The target is a YlxR family protein from Chloroflexota.

Target sequence: MGGSPRPRPTRTCVACRTERDKRALVRVVRTPDGLTTLDPTGRLAGRGAYLCADGACWQAALKRRSIEHALGVSLAPELRARLSAGPEPTRTPTEGGSSGT

Starting antibody Fv, numbered sequentially along each chain: VH: QVQLVQSGAEVKKPGASVKVSCKASGYTFTDDSIHWVRQAPGQGLEWMGRIDPDDGSTKYAPRLQDRVTMTRDTSTSTVYMELSSLRSEDTAVYYCARFDLKGNSWYWGQGTTVTVSS VL: DVVMTQSPLSLPVTLGQPASISCKSSQSLDQYFGSGALHWFQQRPGQSPRRLIYKVSNRDSGVPDRFSGSGSGTDFTLKISRVEAEDVGVYYCMQYLLEPLTFGQGTRLEIK

A model of the two together, with the target as the first chain:
């Protein structure tokens, strides 16, 4: 039997404080070991903080330490670098090594 | 000193609900998630879910998500786990557990025995 | 869900002899920075579980150095170099990479 109502999960971006559909956000997770990383699938264990997926809020979040305040830990250097670079453009794996797309 | 103190043993009939409490002390209640793990007699450990006490957000094991609800009361530093539509296979010891990021350890409550029998 | 499989499930051991417990996951538990997301717990008779080894190979405070953990990817091992009477109990591995968190079935260690 299909057709059950489904809740529409929303979350609030820690930088701009806009409430959005969870699919428009990317989760940053503090793992149980205290490491911080992006969690695109939302399945990683740990406490989450959310950012607008389009990257629009990432520089503000870094400057204001919004993620650190939400998670109570410092960002891993690799995560800070990744957020500074912005979201990656879509690439196809079958073209391996190609640039420009 | 960190402590997780759980409510006492419960005896329930099939179809009823049970609500187990877990009172935290000795640390800042909102710093870490509280997990619930159960253990049926002679069986292993099964993770039921977690609650983040700062905002009340939860994640439940898929096998239980239709029947389990976790809540918290920050004013009393207490979390609650409620399991509804009880069956005999829900007979277990129910543990709350806290992951302590700063001390890098898990603290376990003493366990709450829930017996479901006709 | 990540399935955790322990072997053996029953482990009778002579006092003073080594013991080894295997834990295999249905997918890699490796995290960024190269460590696996796996803990070992000990449950003595009549007690709550307690963490013994964290992050594959790190002993918790107060854990004797006869306990050691190792492994990576999908294969992990807990070793006791010389079993003592106080080691009787059930040992569980747990993965914490993905939710739901999942445990192995447990290995009951007994003195024969």

None of these antibodies has been made or tested; all structures and effects on binding are predictions.

The first design carries light-chain Phe33→Tyr in CDR-L1, where the phenylalanine rests against target Leu35. Predicted binding is essentially unchanged. The tyrosine keeps that contact and also reaches target Ala76 and Glu78, which apparently adds little. The starting antibody remains the best design so far.

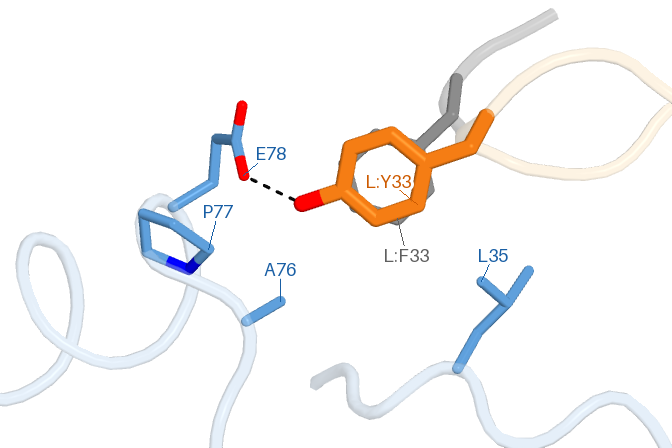
Light-chain Phe33→Tyr, with the old side chain in gray, the new one in orange, and target Leu35, Ala76, Pro77 and Glu78 in blue. Throughout, dashed lines are the polar contacts of just the one model drawn; the description keeps to bonds found in a majority of the models.

Light-chain Tyr96→Val + Leu97→Asn changes neighbors in CDR-L3. Tyr96 lies against target Pro32 and Asp33 and hydrogen-bonds to the latter, while Leu97 forms a backbone-to-backbone hydrogen bond with target Ala45. The pair is predicted to be strongly deleterious and is dropped. The complex cannot be modelled reliably, but valine has neither a ring nor a hydroxyl, so losing the tyrosine's interactions is a plausible cause.

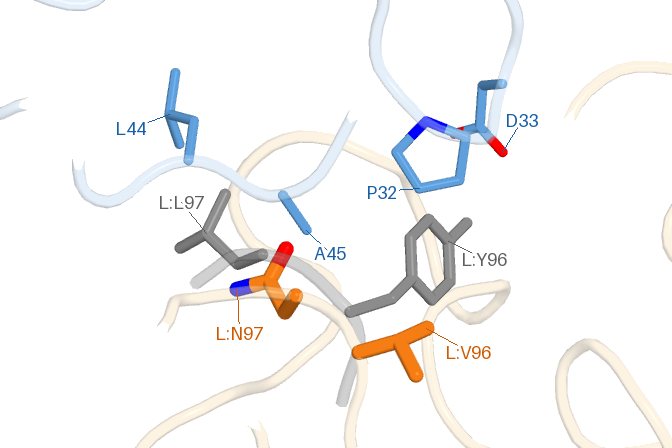
Light-chain Tyr96→Val + Leu97→Asn with target Pro32, Asp33, Leu44 and Ala45.

Light-chain Leu97→Ala alone shortens the residue whose backbone bonds to target Ala45. Predicted affinity falls, so leucine stays. There is no trustworthy structure of this design, and the original contact does not explain the result, since alanine can form the same bond. Perhaps the leucine helps hold the loop in shape.

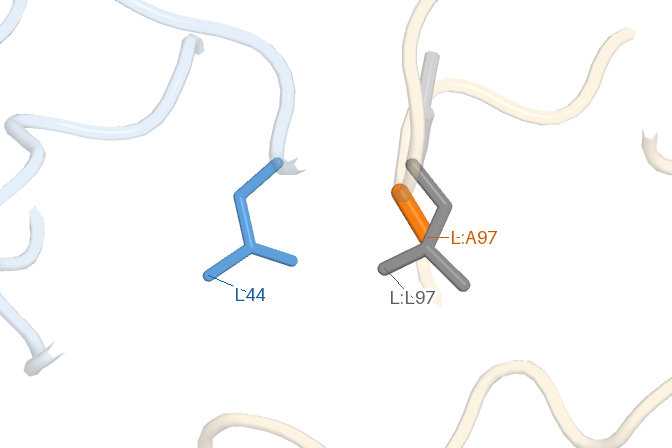
Light-chain Leu97→Ala beside target Leu44.

Heavy-chain Arg50→His + light-chain Gln31→Leu replaces a CDR-H2 arginine near the similarly charged target Arg27 and a CDR-L1 glutamine that hydrogen-bonds to target Asp33. Predicted binding is greatly reduced, and neither mutation is kept. The new binding geometry is uncertain. Any relief of charge repulsion may be outweighed by the lost hydrogen bond or by a structural role of the arginine.

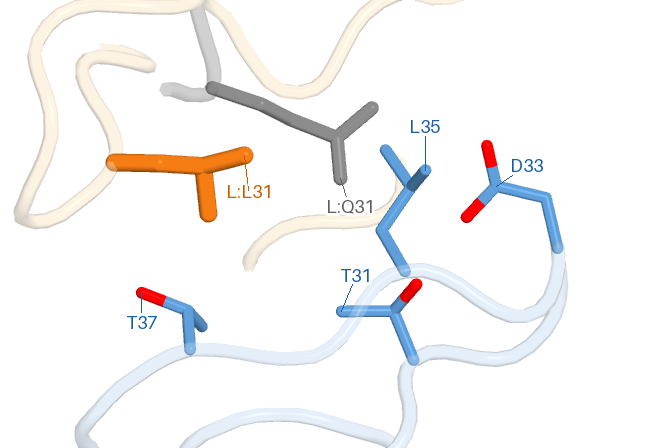
Light-chain Gln31→Leu with target Thr31, Asp33, Leu35 and Thr37.

Heavy-chain Lys59→Thr + light-chain Lys55→His exchanges two lysines: the first grazes target Gly42, and the second, in CDR-L2, leans on target Asp33. The combination is expected to hurt and is set aside. Its placement on the target is unresolved, though removing a positive charge beside the aspartate could contribute to the loss.

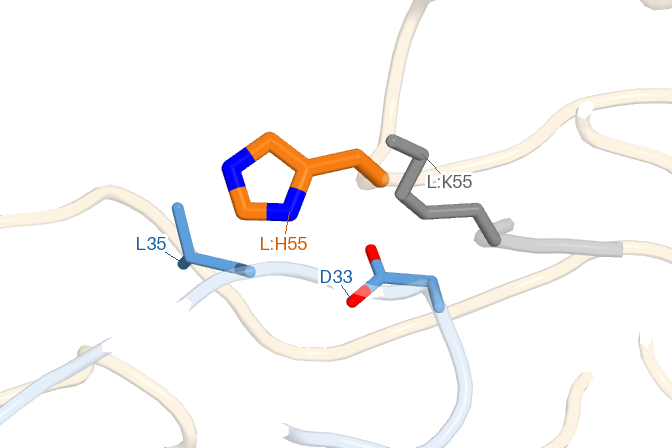
Light-chain Lys55→His near target Asp33 and Leu35.

In heavy-chain Phe99→Lys + light-chain Leu98→Trp, the original CDR-H3 phenylalanine contacts target Pro32, and the CDR-L3 leucine lies along target Arg43 and Leu44. This design is predicted to be roughly neutral and is not carried forward. Both replacements keep the same partners, while the salt bridge to target Arg47 passes from heavy-chain Asp54 to Asp52. Lysine's long aliphatic stem and tryptophan's ring seem to provide comparable packing.

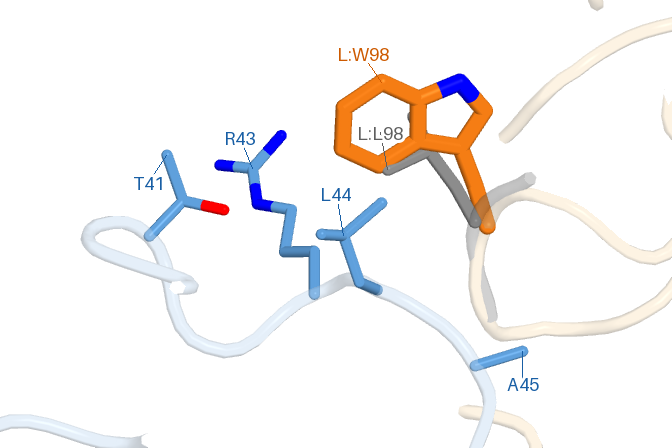
Light-chain Leu98→Trp with target Thr41, Arg43, Leu44 and Ala45.

Heavy-chain Leu101→Tyr + light-chain Phe33→Gln alters a CDR-H3 leucine that touches target Arg30, Asp33 and Gly34, along with the phenylalanine on target Leu35. Predicted affinity rises, making this the best design so far. The tyrosine settles against target Arg30 and Pro32, and the glutamine only brushes target Glu78. An aromatic ring suits arginine and proline surfaces, which may explain the gain, although the two mutations are not separated here.

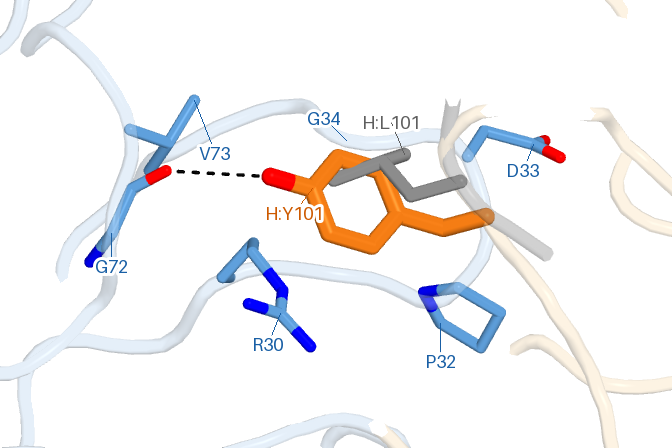
Heavy-chain Leu101→Tyr with target Arg30, Pro32, Asp33, Gly34, Gly72 and Val73.

On that background, light-chain Leu98→Asn + Leu101→Asn makes two CDR-L3 positions polar. Leu98 covers target Arg43 and Leu44, whereas light-chain Leu101 just reaches target Ala45. Predicted binding is sharply reduced, and both leucines stay. Asn98 makes only glancing contact with target Arg43, Leu44 and Ala45, and Asn101 remains marginal. The cost probably reflects lost nonpolar packing, against the target or within the antibody.

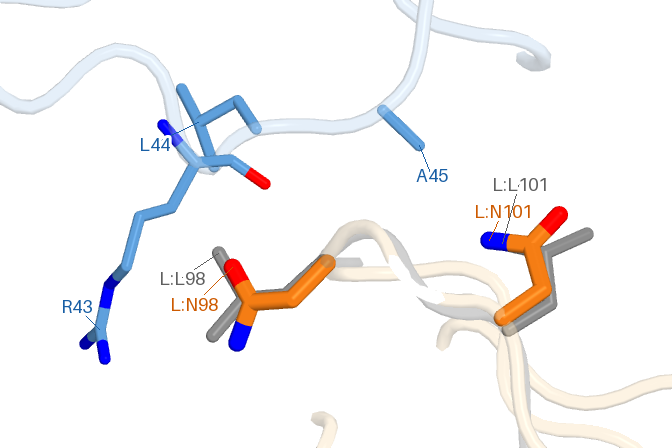
Light-chain Leu98→Asn + Leu101→Asn beside target Arg43, Leu44 and Ala45.

Heavy-chain Ser57→Asp changes a CDR-H2 serine that lightly touches target Arg11. The mutation is predicted to be beneficial and joins the best design so far. The aspartate sits against Arg11, forms a salt bridge with it and hydrogen-bonds to target Tyr50. Elsewhere, light-chain Tyr32 loses its packing against target Leu35 and Thr37, but the new polar interactions appear to more than compensate.

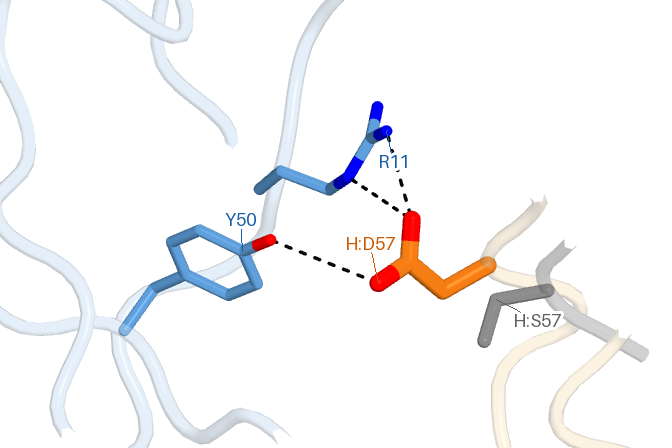
Heavy-chain Ser57→Asp with target Arg11 and Tyr50.

Heavy-chain Phe99→Ile + light-chain Tyr96→Asn replaces two rings that contact target Pro32, the tyrosine also bonding to target Asp33. Predicted affinity falls steeply, and the design is discarded. Ile99 has no lasting contact with the target, and Asn96 keeps Pro32 but loses Asp33. Heavy-chain Tyr101 also gives up contacts it has by now made with target Gly46 and Arg47, suggesting that the smaller side chains unsettle the surrounding interface.

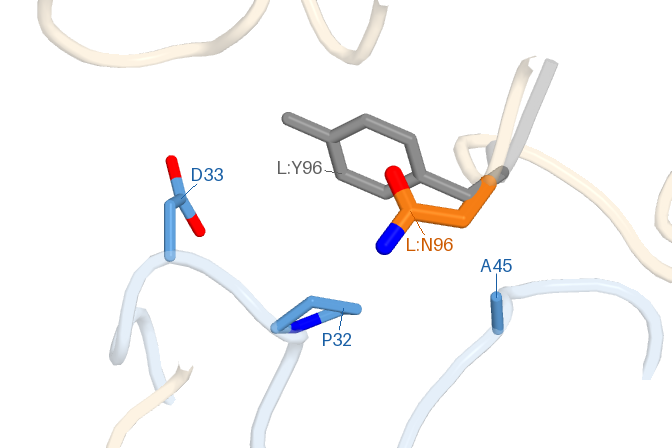
Light-chain Tyr96→Asn with target Pro32, Asp33 and Ala45.

Heavy-chain Thr30→Trp + light-chain Tyr96→Val changes the same tyrosine together with a CDR-H1 threonine whose backbone hydrogen-bonds to target Arg47. This is expected to hurt considerably, so neither is adopted. The tryptophan finds no stable partner on the target, the valine retains only target Pro32, and heavy-chain Asp57 loses its bond to target Tyr50. New hydrogen bonds, from light-chain His39 to target Asp33 and from the heavy-chain Tyr101 backbone to target Arg30, apparently cannot make up the difference.

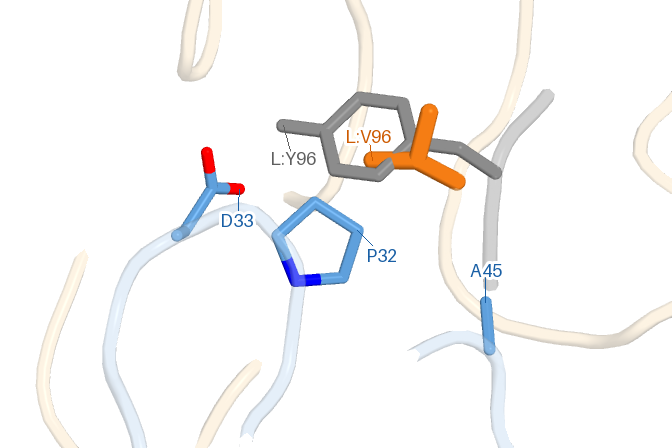
Light-chain Tyr96→Val near target Pro32, Asp33 and Ala45.

Next comes heavy-chain Tyr101→Asp + light-chain Gln31→Phe. The tyrosine spans target Arg30, Pro32, Gly46 and Arg47 and hydrogen-bonds to the Arg47 backbone; the glutamine bonds to target Asp33 and touches Leu35. The design is predicted to be highly deleterious and is rejected. Phe31 meets target Thr31, Leu35 and Leu44 but cannot replace the hydrogen bond, and Asp101 merely skims the target. The extra light-chain packing seems a poor exchange for these losses.

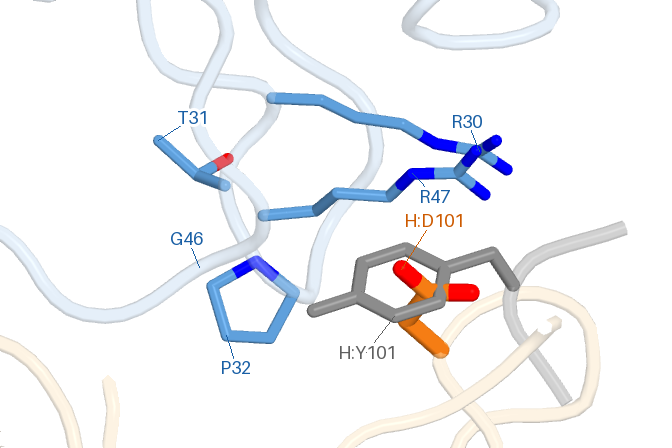
Heavy-chain Tyr101→Asp with target Arg30, Thr31, Pro32, Gly46 and Arg47.

Heavy-chain Asp54→Leu + light-chain Lys55→Tyr replaces an aspartate salt-bridged to target Arg47 and the lysine lying on target Asp33. Predicted binding is reduced, and both charged residues stay. Leucine still touches Arg47, without the charge pairing. The new tyrosine contacts Asp33 and bonds to the backbone of target Pro32 and Asp33, but light-chain Gln31 and Tyr96 lose their hydrogen bonds to Asp33. Either this rearrangement or the missing salt bridge could be responsible.

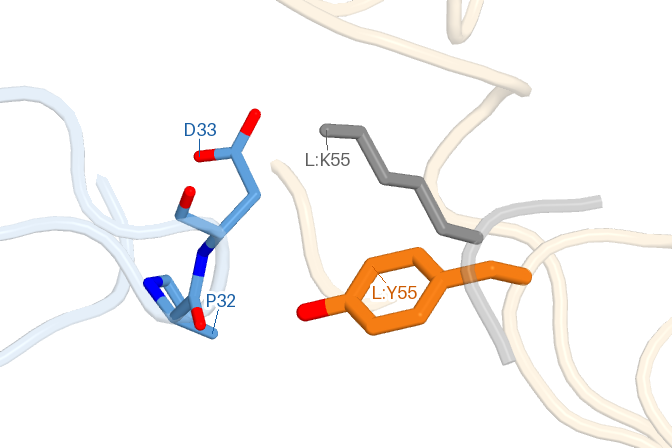
Light-chain Lys55→Tyr beside target Pro32 and Asp33.

Heavy-chain Tyr101→Gly is a single mutation of the residue bridging target Arg30, Pro32, Gly46 and Arg47. Predicted affinity falls, so the tyrosine is retained. Glycine has only faint contact with target Pro32, Asp33 and Gly34. With nothing else mutated, the result indicates that the tyrosine itself contributes, probably through its broad packing and hydrogen bond, though glycine may also loosen the loop.

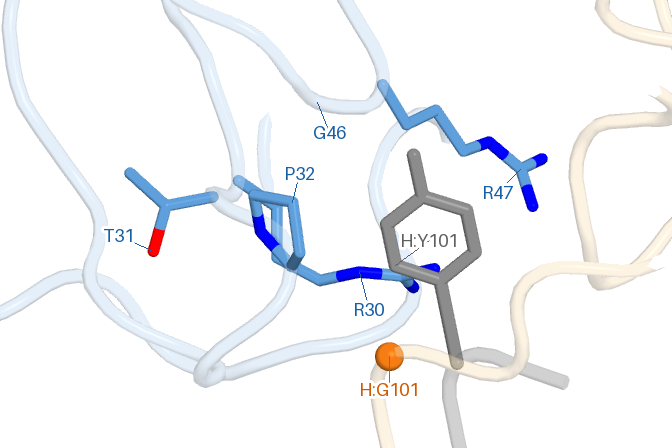
Heavy-chain Tyr101→Gly with target Arg30, Thr31, Pro32, Gly46 and Arg47.

Light-chain Tyr32→Arg + Gly34→Val alters CDR-L1, where the tyrosine now only grazes target Leu35 and Glu78 and the glycine has no consistent contact. Predicted binding is improved, and this becomes the best design so far. Arg32 brushes target Thr37, and Val34 lightly meets target Thr31, Leu35 and Leu44, contacts that hardly explain the gain. The effect may be indirect: heavy-chain Tyr101 adds packing against target Thr31, and heavy-chain Asn104 gains a hydrogen bond to target Asp33 as light-chain Gln31 loses its own.

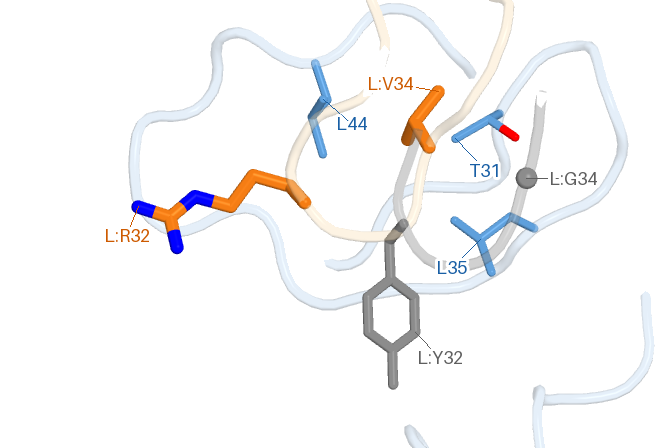
Light-chain Tyr32→Arg + Gly34→Val with target Thr31, Leu35 and Leu44, the previous antibody superimposed on the new pose.

Heavy-chain Tyr101→Glu + light-chain Leu101→Val changes the tyrosine that now covers target Arg30, Thr31, Pro32, Gly46 and Arg47, and the leucine at the edge of target Ala45. A large fall in affinity is predicted, and the pair is dropped. Glutamate forms a salt bridge with Arg30 and keeps Pro32, while valine has no persistent target contact. Heavy-chain Asn104 and light-chain Tyr96 both lose their bonds to target Asp33, so the charge pair seems to come at the expense of a wider network.

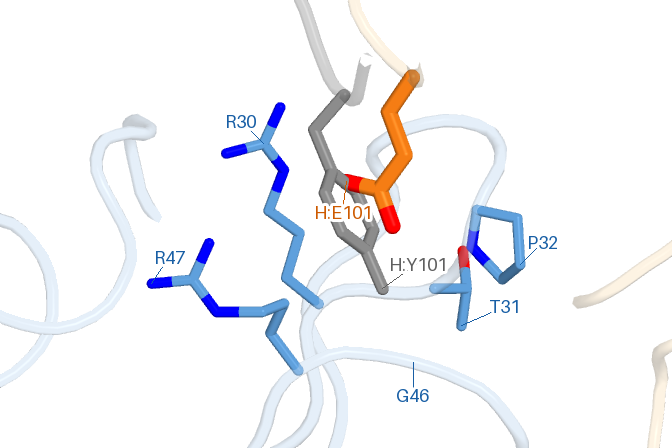
Heavy-chain Tyr101→Glu among target Arg30, Thr31, Pro32, Gly46 and Arg47.

Heavy-chain Tyr101→Asp + Lys102→Asn replaces that same tyrosine and its neighbor, which scarcely reaches target Arg30. Predicted binding is much reduced, and neither mutation is kept. Asp101 pairs with Arg30, and heavy-chain Asp52 with target Arg47, but Asn102 makes no regular contact and heavy-chain Asn104 loses its bond to target Asp33. Again, added salt bridges appear unable to stand in for the ring's packing.

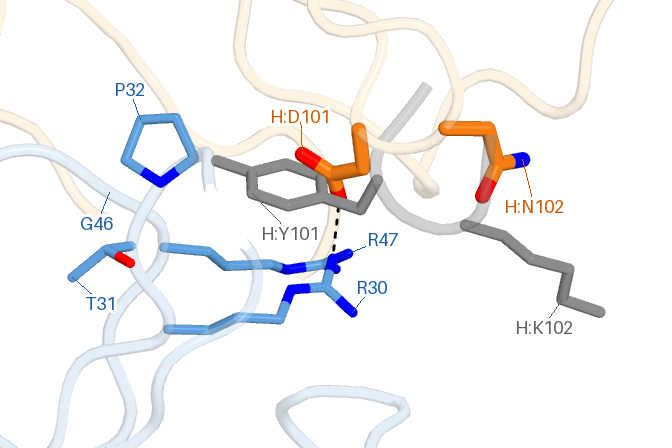
Heavy-chain Tyr101→Asp + Lys102→Asn with target Arg30, Thr31, Pro32, Gly46 and Arg47.

The best design overall combines heavy-chain Ser57→Asp + Leu101→Tyr with light-chain Tyr32→Arg + Phe33→Gln + Gly34→Val. Its predicted binding is greatly improved over the starting antibody, and its interface is modelled with confidence.

Final sequence: VH: QVQLVQSGAEVKKPGASVKVSCKASGYTFTDDSIHWVRQAPGQGLEWMGRIDPDDGDTKYAPRLQDRVTMTRDTSTSTVYMELSSLRSEDTAVYYCARFDYKGNSWYWGQGTTVTVSS VL: DVVMTQSPLSLPVTLGQPASISCKSSQSLDQRQVSGALHWFQQRPGQSPRRLIYKVSNRDSGVPDRFSGSGSGTDFTLKISRVEAEDVGVYYCMQYLLEPLTFGQGTRLEIK

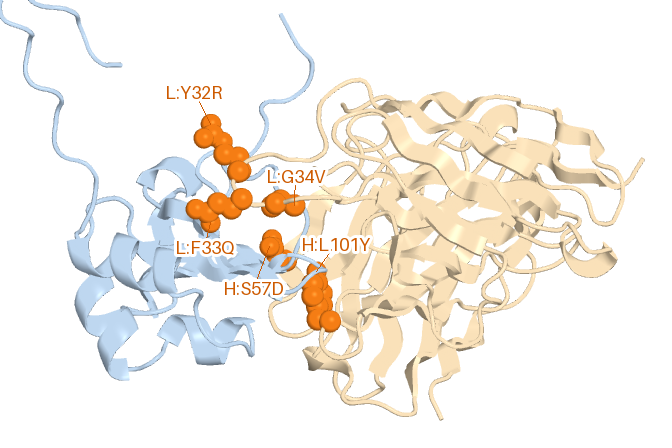
The whole final complex, with the target in pale blue, the antibody in pale orange and the side chains that differ from the start as orange spheres.

Against this target, the predictions favor aromatic rings around target Pro32 and hydrogen-bond donors facing target Asp33. Heavy-chain Tyr101 and light-chain Tyr96 are central, supported by heavy-chain Phe99 and Asn104 and light-chain Lys55. Every design that replaces either tyrosine has reduced predicted binding, although only Tyr101 is replaced on its own.

The predictions also favor acidic side chains in CDR-H2, with heavy-chain Asp57 facing target Arg11 and, on less direct evidence, Asp54 facing target Arg47. In CDR-L3, light-chain Leu97 and Glu99 make backbone hydrogen bonds with target Ala45 and Arg43. Leucine is preferred to alanine at light-chain position 97, and a large nonpolar residue, leucine or tryptophan, appears to suit position 98. Light-chain Arg32 and Val34 are favored as a pair despite little direct contact.

The changes to avoid, as modelled, are glycine or an acid at heavy-chain position 101, even with target Arg30 nearby, and combinations that shrink light-chain Tyr96, make the CDR-L3 leucines polar or strip target Asp33 of its partners. Charge pairing looks most useful where it adds to the interface without sacrificing a well-packed ring.